The target is a BTB domain-containing protein from Agaricus bisporus.

Target sequence: MFASPSEEGKDPDGMHDDQPISLPGVTIREFEALMDYLYLPPHARSRYNDIQQNMDFYRDLLSISHRFLFDDIFQYALQQLESIRGQVPVETRLLIGDAYGLKDWLSSAYESLLDRQKAITTDECKAMGFERVVAFLRAREFRYRERLQIAEENLERTREGHFSSDPSRSERTPSSNQTLLKMFLL

Starting binder sequence: MEIYLKSSDDWTKERLEKLIKELEKAVEKLKKRIKETGDEELKKQLKGIQKMLKFFKKQLKKA

Co-folded model of the target and the binder:
């Protein structure tokens, strides 16, 4: 932990420039992440056994490097986060995508929401904002209606005595996630 | 926040060189942005980065 040296007390570790450094908007965690980056070899920094601890470290490093315009460190932290992006919670992917203008991170979050059966959470709604939540709900509605329509088409083919045919020619496939993103969210 | 940097023999030379290069680039970018905006928070940030640069250059000479 950082300490204020005292002229009356013990002078810690040869600190010769005693002026404090003001880092507005920087948290202790962010600064510690930068210091860990400097001390640890690259492969050791990714060796936390806990996905949450790895995510927190690289998010803090990403944040401080973005604030201070450390472009090489920013790209390093981003590359590490991208390797675990699918394991990052959806609301966090949305926050990262918005904070740094990362369209792939937003698309990743939307695709997970579209593939997921569980309802969108309050935290995810807060991260998206009202307009994007409405667009997402319209995309989900479209997907369900389309799947019902395809199911009705398949039943009609069965009633008409269509017993054996090439499935690729007899069945329409549902719209892809990319198609829905283009229609509603992009 | 205010921090006090501690001297350490554990600083790797390669990492110090990389950080010093990033700090120098950041100083130039901040100076330009301050000219364009006059933002007082950016001036404080620049001062902090300049002090960090001075400190890490001293550490590099020790490594």
């Amino acid at each position: 932990m950082f300490a204020s040296p005292s002229e009356e007390g013990k002078d810690p570790d040869g600190m010769h420039d005693d002026q404090p450094i003001s880092l507005p908007g920087v948290t202790i965690r962010e600064f510690e992440a930068l210091m860990d980056y400097l001390y640890l070899p690259p492969h050791a920094r990714s060796r936390y056994n806990d996905i949450q601890q790895n995510m927190d470290f690289y998010r803090d490093l990403l944040s401080i490097s973005h604030r201070f315009l450390f472009d090489d460190i920013f790209q390093y932290a981003l590359q590490q986060l991208e390797s675990i992006r699918g394991q990052v919670p959806v609301e966090t992917r949305l926050l990262i995508g918005d904070a740094y203008g990362l369209k792939d991170w937003l698309s990743s979050a939307y695709e997970s929401l579209l593939d997921r059966q569980k309802a969108i959470t309050t935290d995810e709604c807060k991260a998206m904002g009202f307009e994007r939540v409405v667009a997402f709900l319209r995309a989900r509605e479209f997907r369900y209606r389309e799947r019902l329509q395809i199911a009705e088409e398949n039943l009609e083919r069965t009633r008409e005595g269509h017993f054996s045919s090439d499935p690729s020619r007899s069945e329409r496939t549902p719209s892809s996630n990319q198609t829905l993103l283009k229609m509603f969210l992009l | 926040m205010e921090i006090y940097l501690k001297s350490s023999d554990d600083w790797t030379k390669e990492r110090l060189e990389k950080l010093i290069k990033e700090l120098e680039k950041a100083v130039e970018k901040l100076k330009k942005r301050i000219k364009e905006t006059g933002d007082e928070e950016l001036k404080k940030q620049l001062k902090g980065i300049q002090k960090m640069l001075k400190f890490f250059k001293k550490q590099l000479k020790k490594a």

All structures and binding outcomes here were computed, not measured.

The first mutant carried K25R and I49V, in the binder's first and second helices, respectively. K25 had only grazed target D72, while I49 had rested against target F68. The predicted affinity improved on the starting design, and this mutant became the running best. R25 formed a salt bridge with D72, plausibly helped by arginine's reach, and V49 kept the F68 contact. The binder also shifted: its W11 gained target L40 and P41, while its M1 lost backbone pairing with target L23. Neither edit could be credited alone.

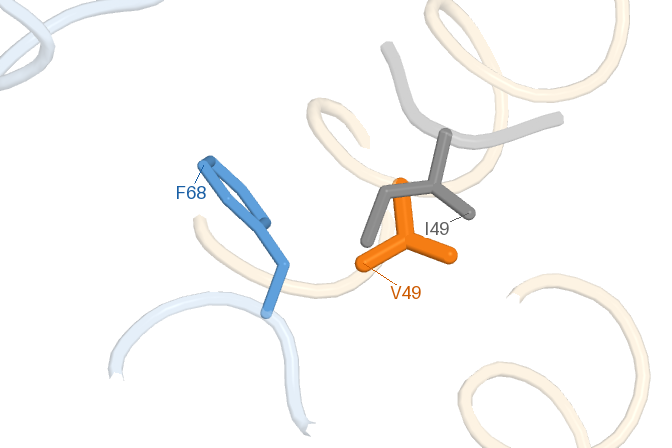
I49V beside target F68, with the old side chain gray, the new one orange and target residues blue. Here and below, any dashes link polar atoms that lie close in one sampled model; only those that persist from model to model count as bonds in the text.

K18P, R25V and K29L all fell in the first helix. K18 had brushed target D72, R25 had paired with it, and K29 had lain against target L69 while bridging to target D71. The modelled complex was likely far looser than with the running best, and no reliable placement emerged. Removing positive charges beside these aspartates probably hurt, and proline may have disrupted the helix.

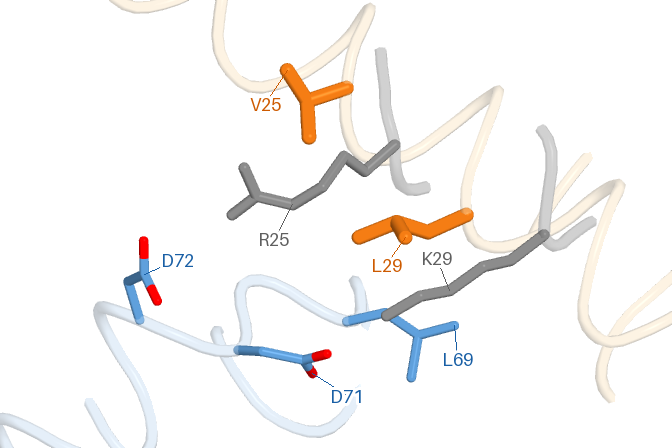
K29L and R25V with target L69, D71 and D72.

Next came E22Y and K62R. E22, in the first helix, had touched target F70 and D72 and hydrogen-bonded to the backbone of target D71 and D72; K62, near the binder's end, had no lasting partner. In this model, the edits appeared to leave the binder worse at binding. It docked differently, with Y22 against target L38, F70, D72 and I73 and hydrogen-bonded to D72, and R62 bridging to target D11. These gains may not have repaid the loss of glutamate's backbone bonds.

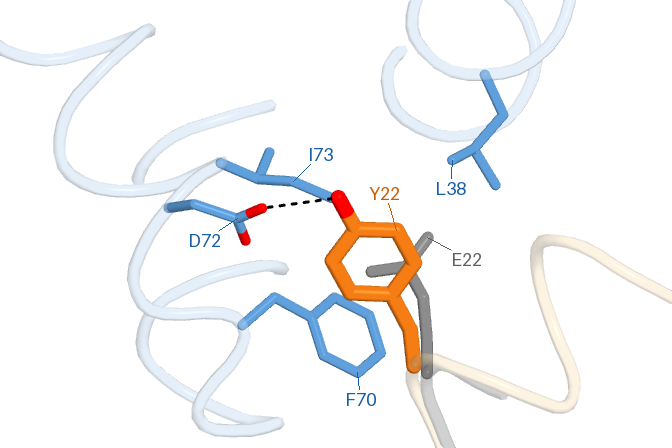
E22Y with target L38, F70, D72 and I73, the old binder laid onto the new pose.

L23H and F55Y changed one residue in each helix. Binder L23 had leaned on target F70, and F55 on target I21, F31 and M35. Basically, the pair pushed predicted binding sharply downward, leaving the binder's position uncertain. Both edits brought polar groups to greasy surfaces, where shedding water is costly without a hydrogen-bonding partner.

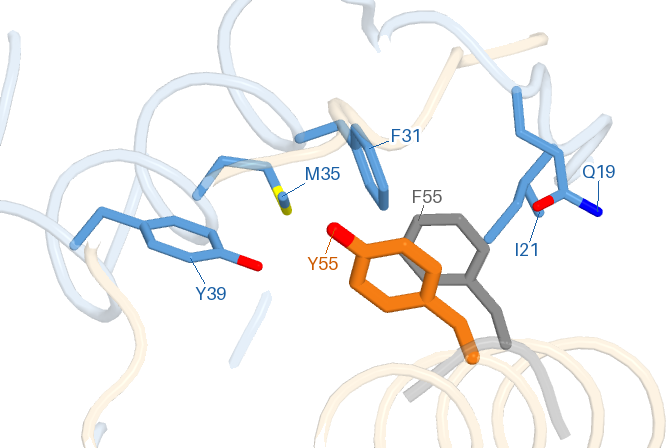
F55Y, laid onto the earlier pose, with target I21, F31 and M35.

Another mutant combined L16Y, F55Q and K58L. L16, in the first helix, had touched target L38; in the second, F55 had covered target I21, F31 and M35, and K58 had no regular contact. Predicted affinity declined steeply from the running best, with no dependable docking. Glutamine was probably a poor substitute for a hydrophobic ring, though a bulkier residue at 16 could also have interfered.

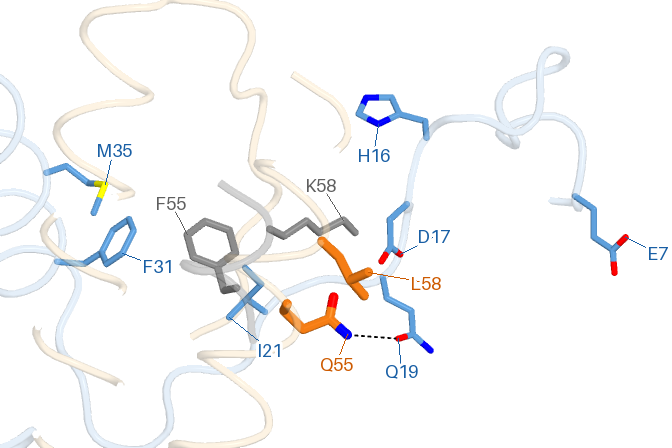
F55Q and K58L with target D17, I21, F31 and M35.

Y4V altered the loop after the binder's short strand, where Y4 had met target P41, and L30I altered the first helix, where L30 had met target L69. The predicted complex was likely looser than with the running best. V4 held no steady contact and I30 scarcely reached L69, although a shift brought the binder's strand against target P20, I28 and F31. The smaller valine and differently branched isoleucine may simply have fitted less well.

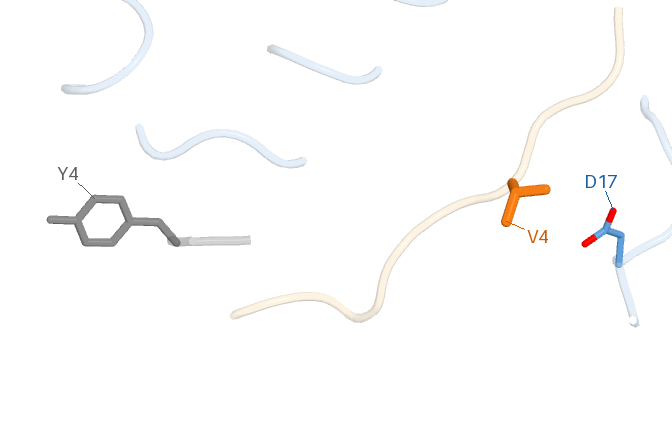
Y4V with target D17, the old binder laid onto the new pose.

E22N and K58E followed. E22 had bonded to the backbone of target D71 and D72, despite the nearby negative charge of D72, while K58 had lacked a stable partner. In this model, the mutant appeared much worse at binding and could not be placed with confidence. Asparagine removed the charge repulsion but may have been too short for those bonds, and E58 added a negative charge that might have repelled the target's acidic residues.

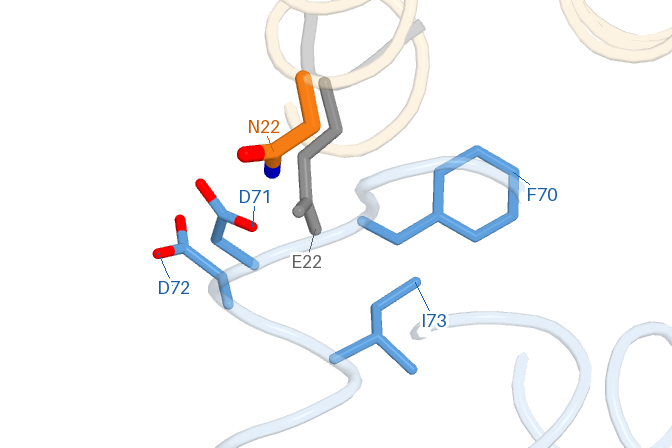
E22N, laid onto the earlier pose, with target F70, D71, D72 and I73.

L5Y, E22R and R25Y were tried together. L5, in the binder's loop, had touched target Y39, E22 had held the backbone of target D71 and D72, and R25 had bridged to D72. These edits pushed predicted binding far downward, and no convincing complex formed. Arginine at 22 might seem to suit the aspartates, but it cannot accept hydrogen bonds from backbone amides as glutamate can. R25Y also removed a salt bridge, so the cause remained ambiguous.

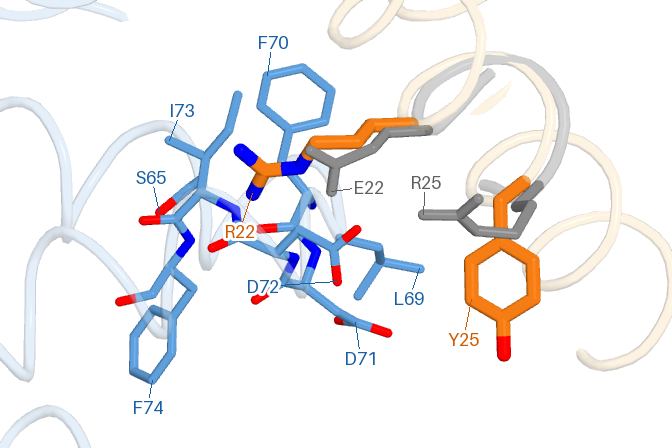
E22R and R25Y, laid onto the earlier pose, with target F70, D71, D72 and I73.

The next mutant bore R15K, F55L and K62R. R15, in the first helix, had lain against target Y37 and L38 and bonded to the Y37 backbone, close to the like-charged target R45. F55 had touched target I21, F31 and M35, and K62 nothing consistently. Predicted affinity fell below the running best. In a shifted complex, K15 touched and bonded to L38 alone, L55 kept only I21, and R62 found no partner. Binder F56 also lost L38. Reduced hydrophobic coverage was a likely cause.

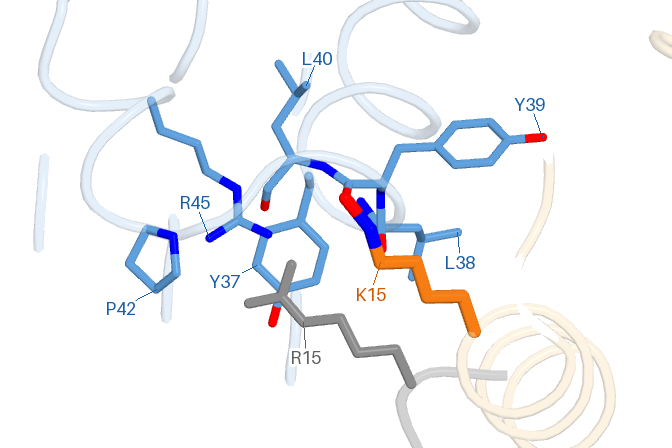
R15K with target Y37, L38, L40, P42 and R45.

L5I and W11S in the binder's loop came with F55M. L5 had touched target Y39, W11 had spread across target L38, Y39, L40 and P41, and F55 had met target I21, F31 and M35. The modelled complex was likely looser than with the running best. The binder shifted; I5 retained Y39, but S11 made no lasting contact and M55 lost M35. Serine probably could not replace tryptophan's broad face.

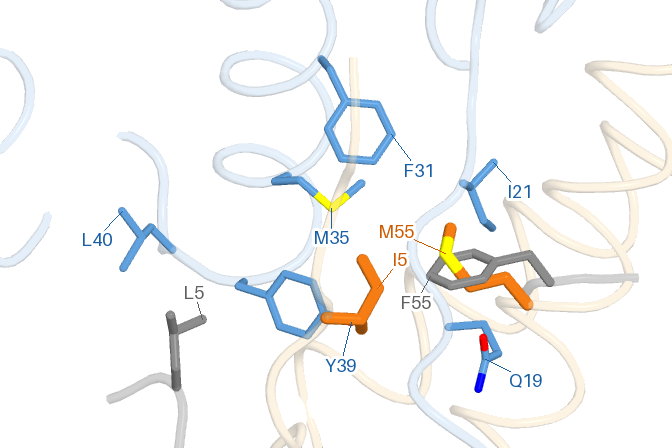
F55M and L5I with target I21, F31, M35 and Y39.

W11P, E22Q and V49T spanned the loop and both helices. W11 had covered target L38 through P41, E22 had bonded to the backbone of target D71 and D72, and V49 had touched target F68. In this model, the edits appeared to weaken binding. P11 lost steady contact, Q22 kept only target F70, and the more polar T49 hardly met F68. Binder K29 also slipped off target L69. Any of these losses could have contributed.

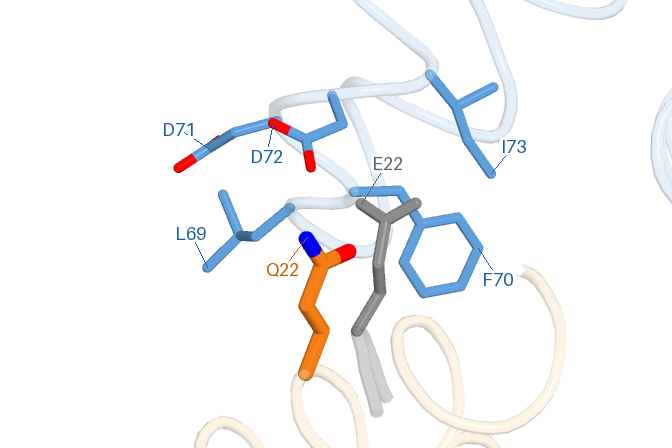
E22Q with target L69, F70, D71, D72 and I73.

Q45F and M52F both sat in the second helix. Q45 had hydrogen-bonded to the backbone of target R67, and M52 had nestled against target L23, F68 and F70. Basically, these edits drove predicted binding far downward, with no trustworthy arrangement. Phenylalanine could not supply glutamine's bond, and a rigid ring may have crowded the space that flexible methionine filled.

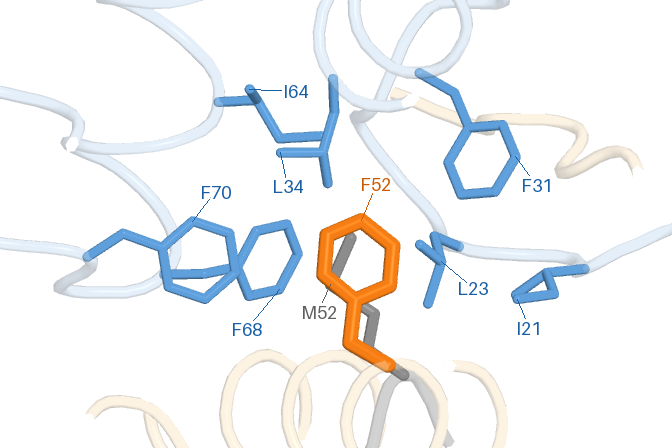
M52F, laid onto the earlier pose, with target L23, F68 and F70.

R15I, L19F and E22R ran along the first helix. R15 had bonded to the backbone of target Y37, L19 had touched target L34, L38 and F70, and E22 had bonded to the backbone of target D71 and D72. Predicted affinity dropped well below the running best, and the docking was unresolved. The edits probably sacrificed backbone bonds on either side of position 19, where the larger ring may also have been too bulky.

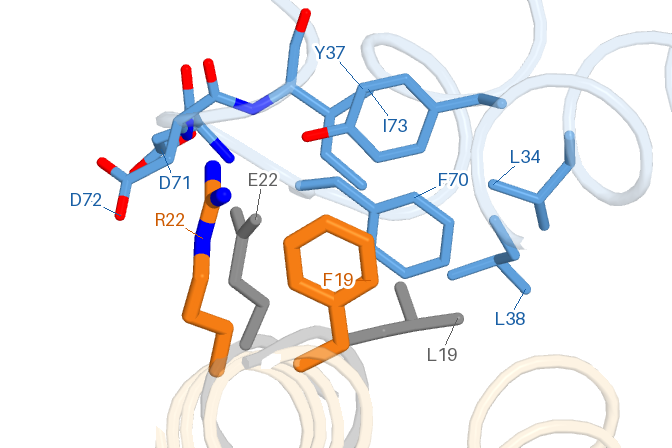
E22R and L19F, laid onto the earlier pose, with target L34, L38, F70, D71 and D72.

I3V, R15H and K51R changed the strand and both helices. I3 had no steady partner in the running best, R15 had held target Y37 and L38 near target R45, and K51 had skimmed target S22. The predicted complex was likely far tighter, and this mutant became the running best.

As the binder shifted, V3 paired with the backbone of target I21 and touched target L23 and F31, while M1 paired again with L23, restoring strand contacts seen in the starting design. H15 bonded to the backbone of target Y37 and L40 and, being largely neutral, probably eased repulsion from R45. R51 bridged to target D17, bonded to the target Q19 backbone and lay against I21. Together these gains apparently outweighed binder W11 leaving target L40 and P41, but no edit was isolated.

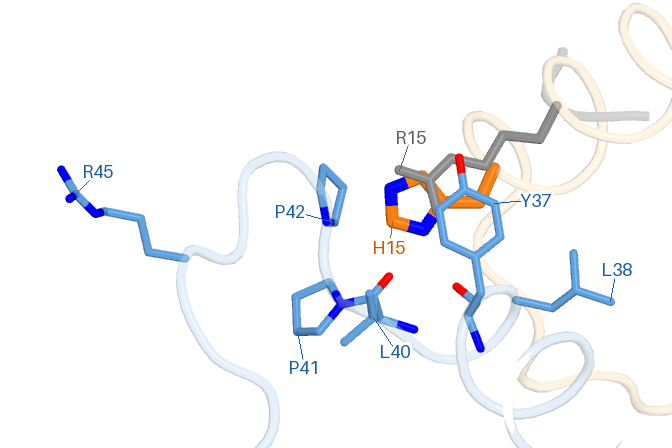
R15H with target Y37, L38, L40, P42 and R45.

E2V and E22Q were then made on this new running best. E2, in the strand, had touched target P20, and E22 had bonded to the backbone of target D71, D72 and I73. In this model, the mutant appeared far worse at binding, with no secure placement. Neutral glutamine may have held that backbone less well than glutamate, as its earlier appearance suggested, although E2V could have shared responsibility.

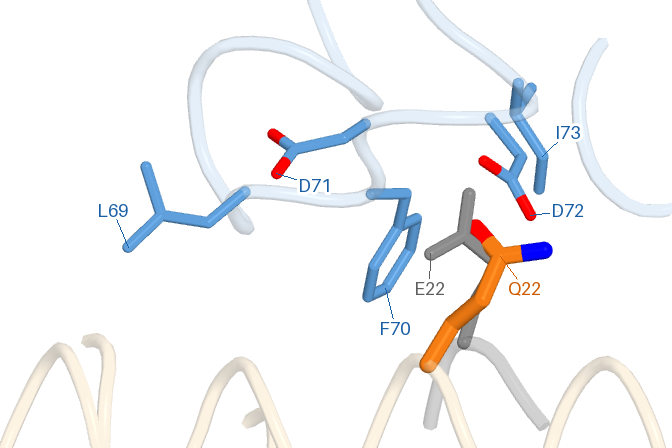
E22Q beside target F70, D71, D72 and I73.

H15V, E22S and Q45R each replaced a helix residue that had bonded to the target's backbone: H15 at Y37 and L40, E22 at D71 through I73, and Q45 at R67. The edits pushed predicted binding downward. V15 merely touched target L38 and Y39, S22 kept only target F70, and R45 of the binder grazed target H66, R67 and L69. The binder shifted, with V3 replacing M1 as the partner of target L23. The lost hydrogen bonds probably explained much of the decline.

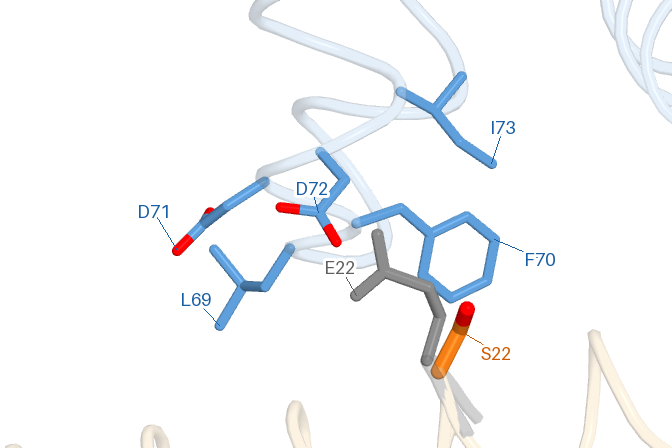
E22S with target L69, F70, D71, D72 and I73.

The best design overall carried K25R and I49V together with I3V, R15H and K51R. It was predicted to bind far better than the starting design, with a confidently modelled interface.

Final binder sequence: MEVYLKSSDDWTKEHLEKLIKELERAVEKLKKRIKETGDEELKKQLKGVQRMLKFFKKQLKKA

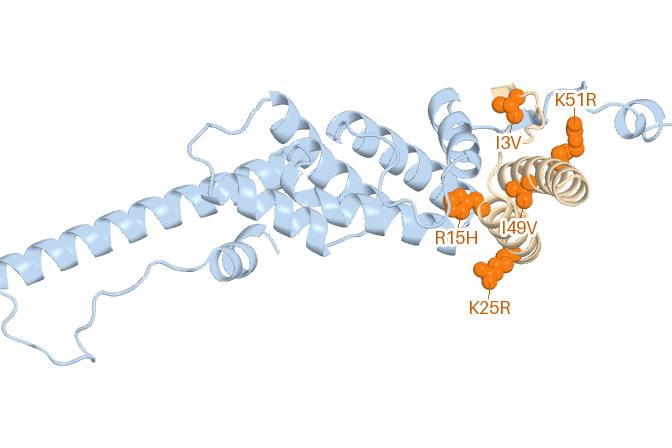
The final complex, with the target pale blue, the binder pale orange and side chains changed from the start as orange spheres.

For this target, the predictions favor a binder strand whose M1 and V3 pair with target L23 and I21, backed by hydrophobic helix faces. Binder L19 and L23 covered target F70, V49 and M52 covered F68, and W11 and F56 met the region around L38. They also favor side chains that hydrogen-bond to exposed target backbone: histidine at 15, glutamine at 45 and glutamate at 22, despite its acidic neighbor. Positive residues suit binder positions 25, 29 and 51, facing target D72, D71 and D17.

The predictions argue against replacing E22 or F55, shrinking W11, adding polar groups to the hydrophobic contacts, or forcing rings into positions 19 and 52. Because every mutant combined edits, these preferences remain inferences about individual positions.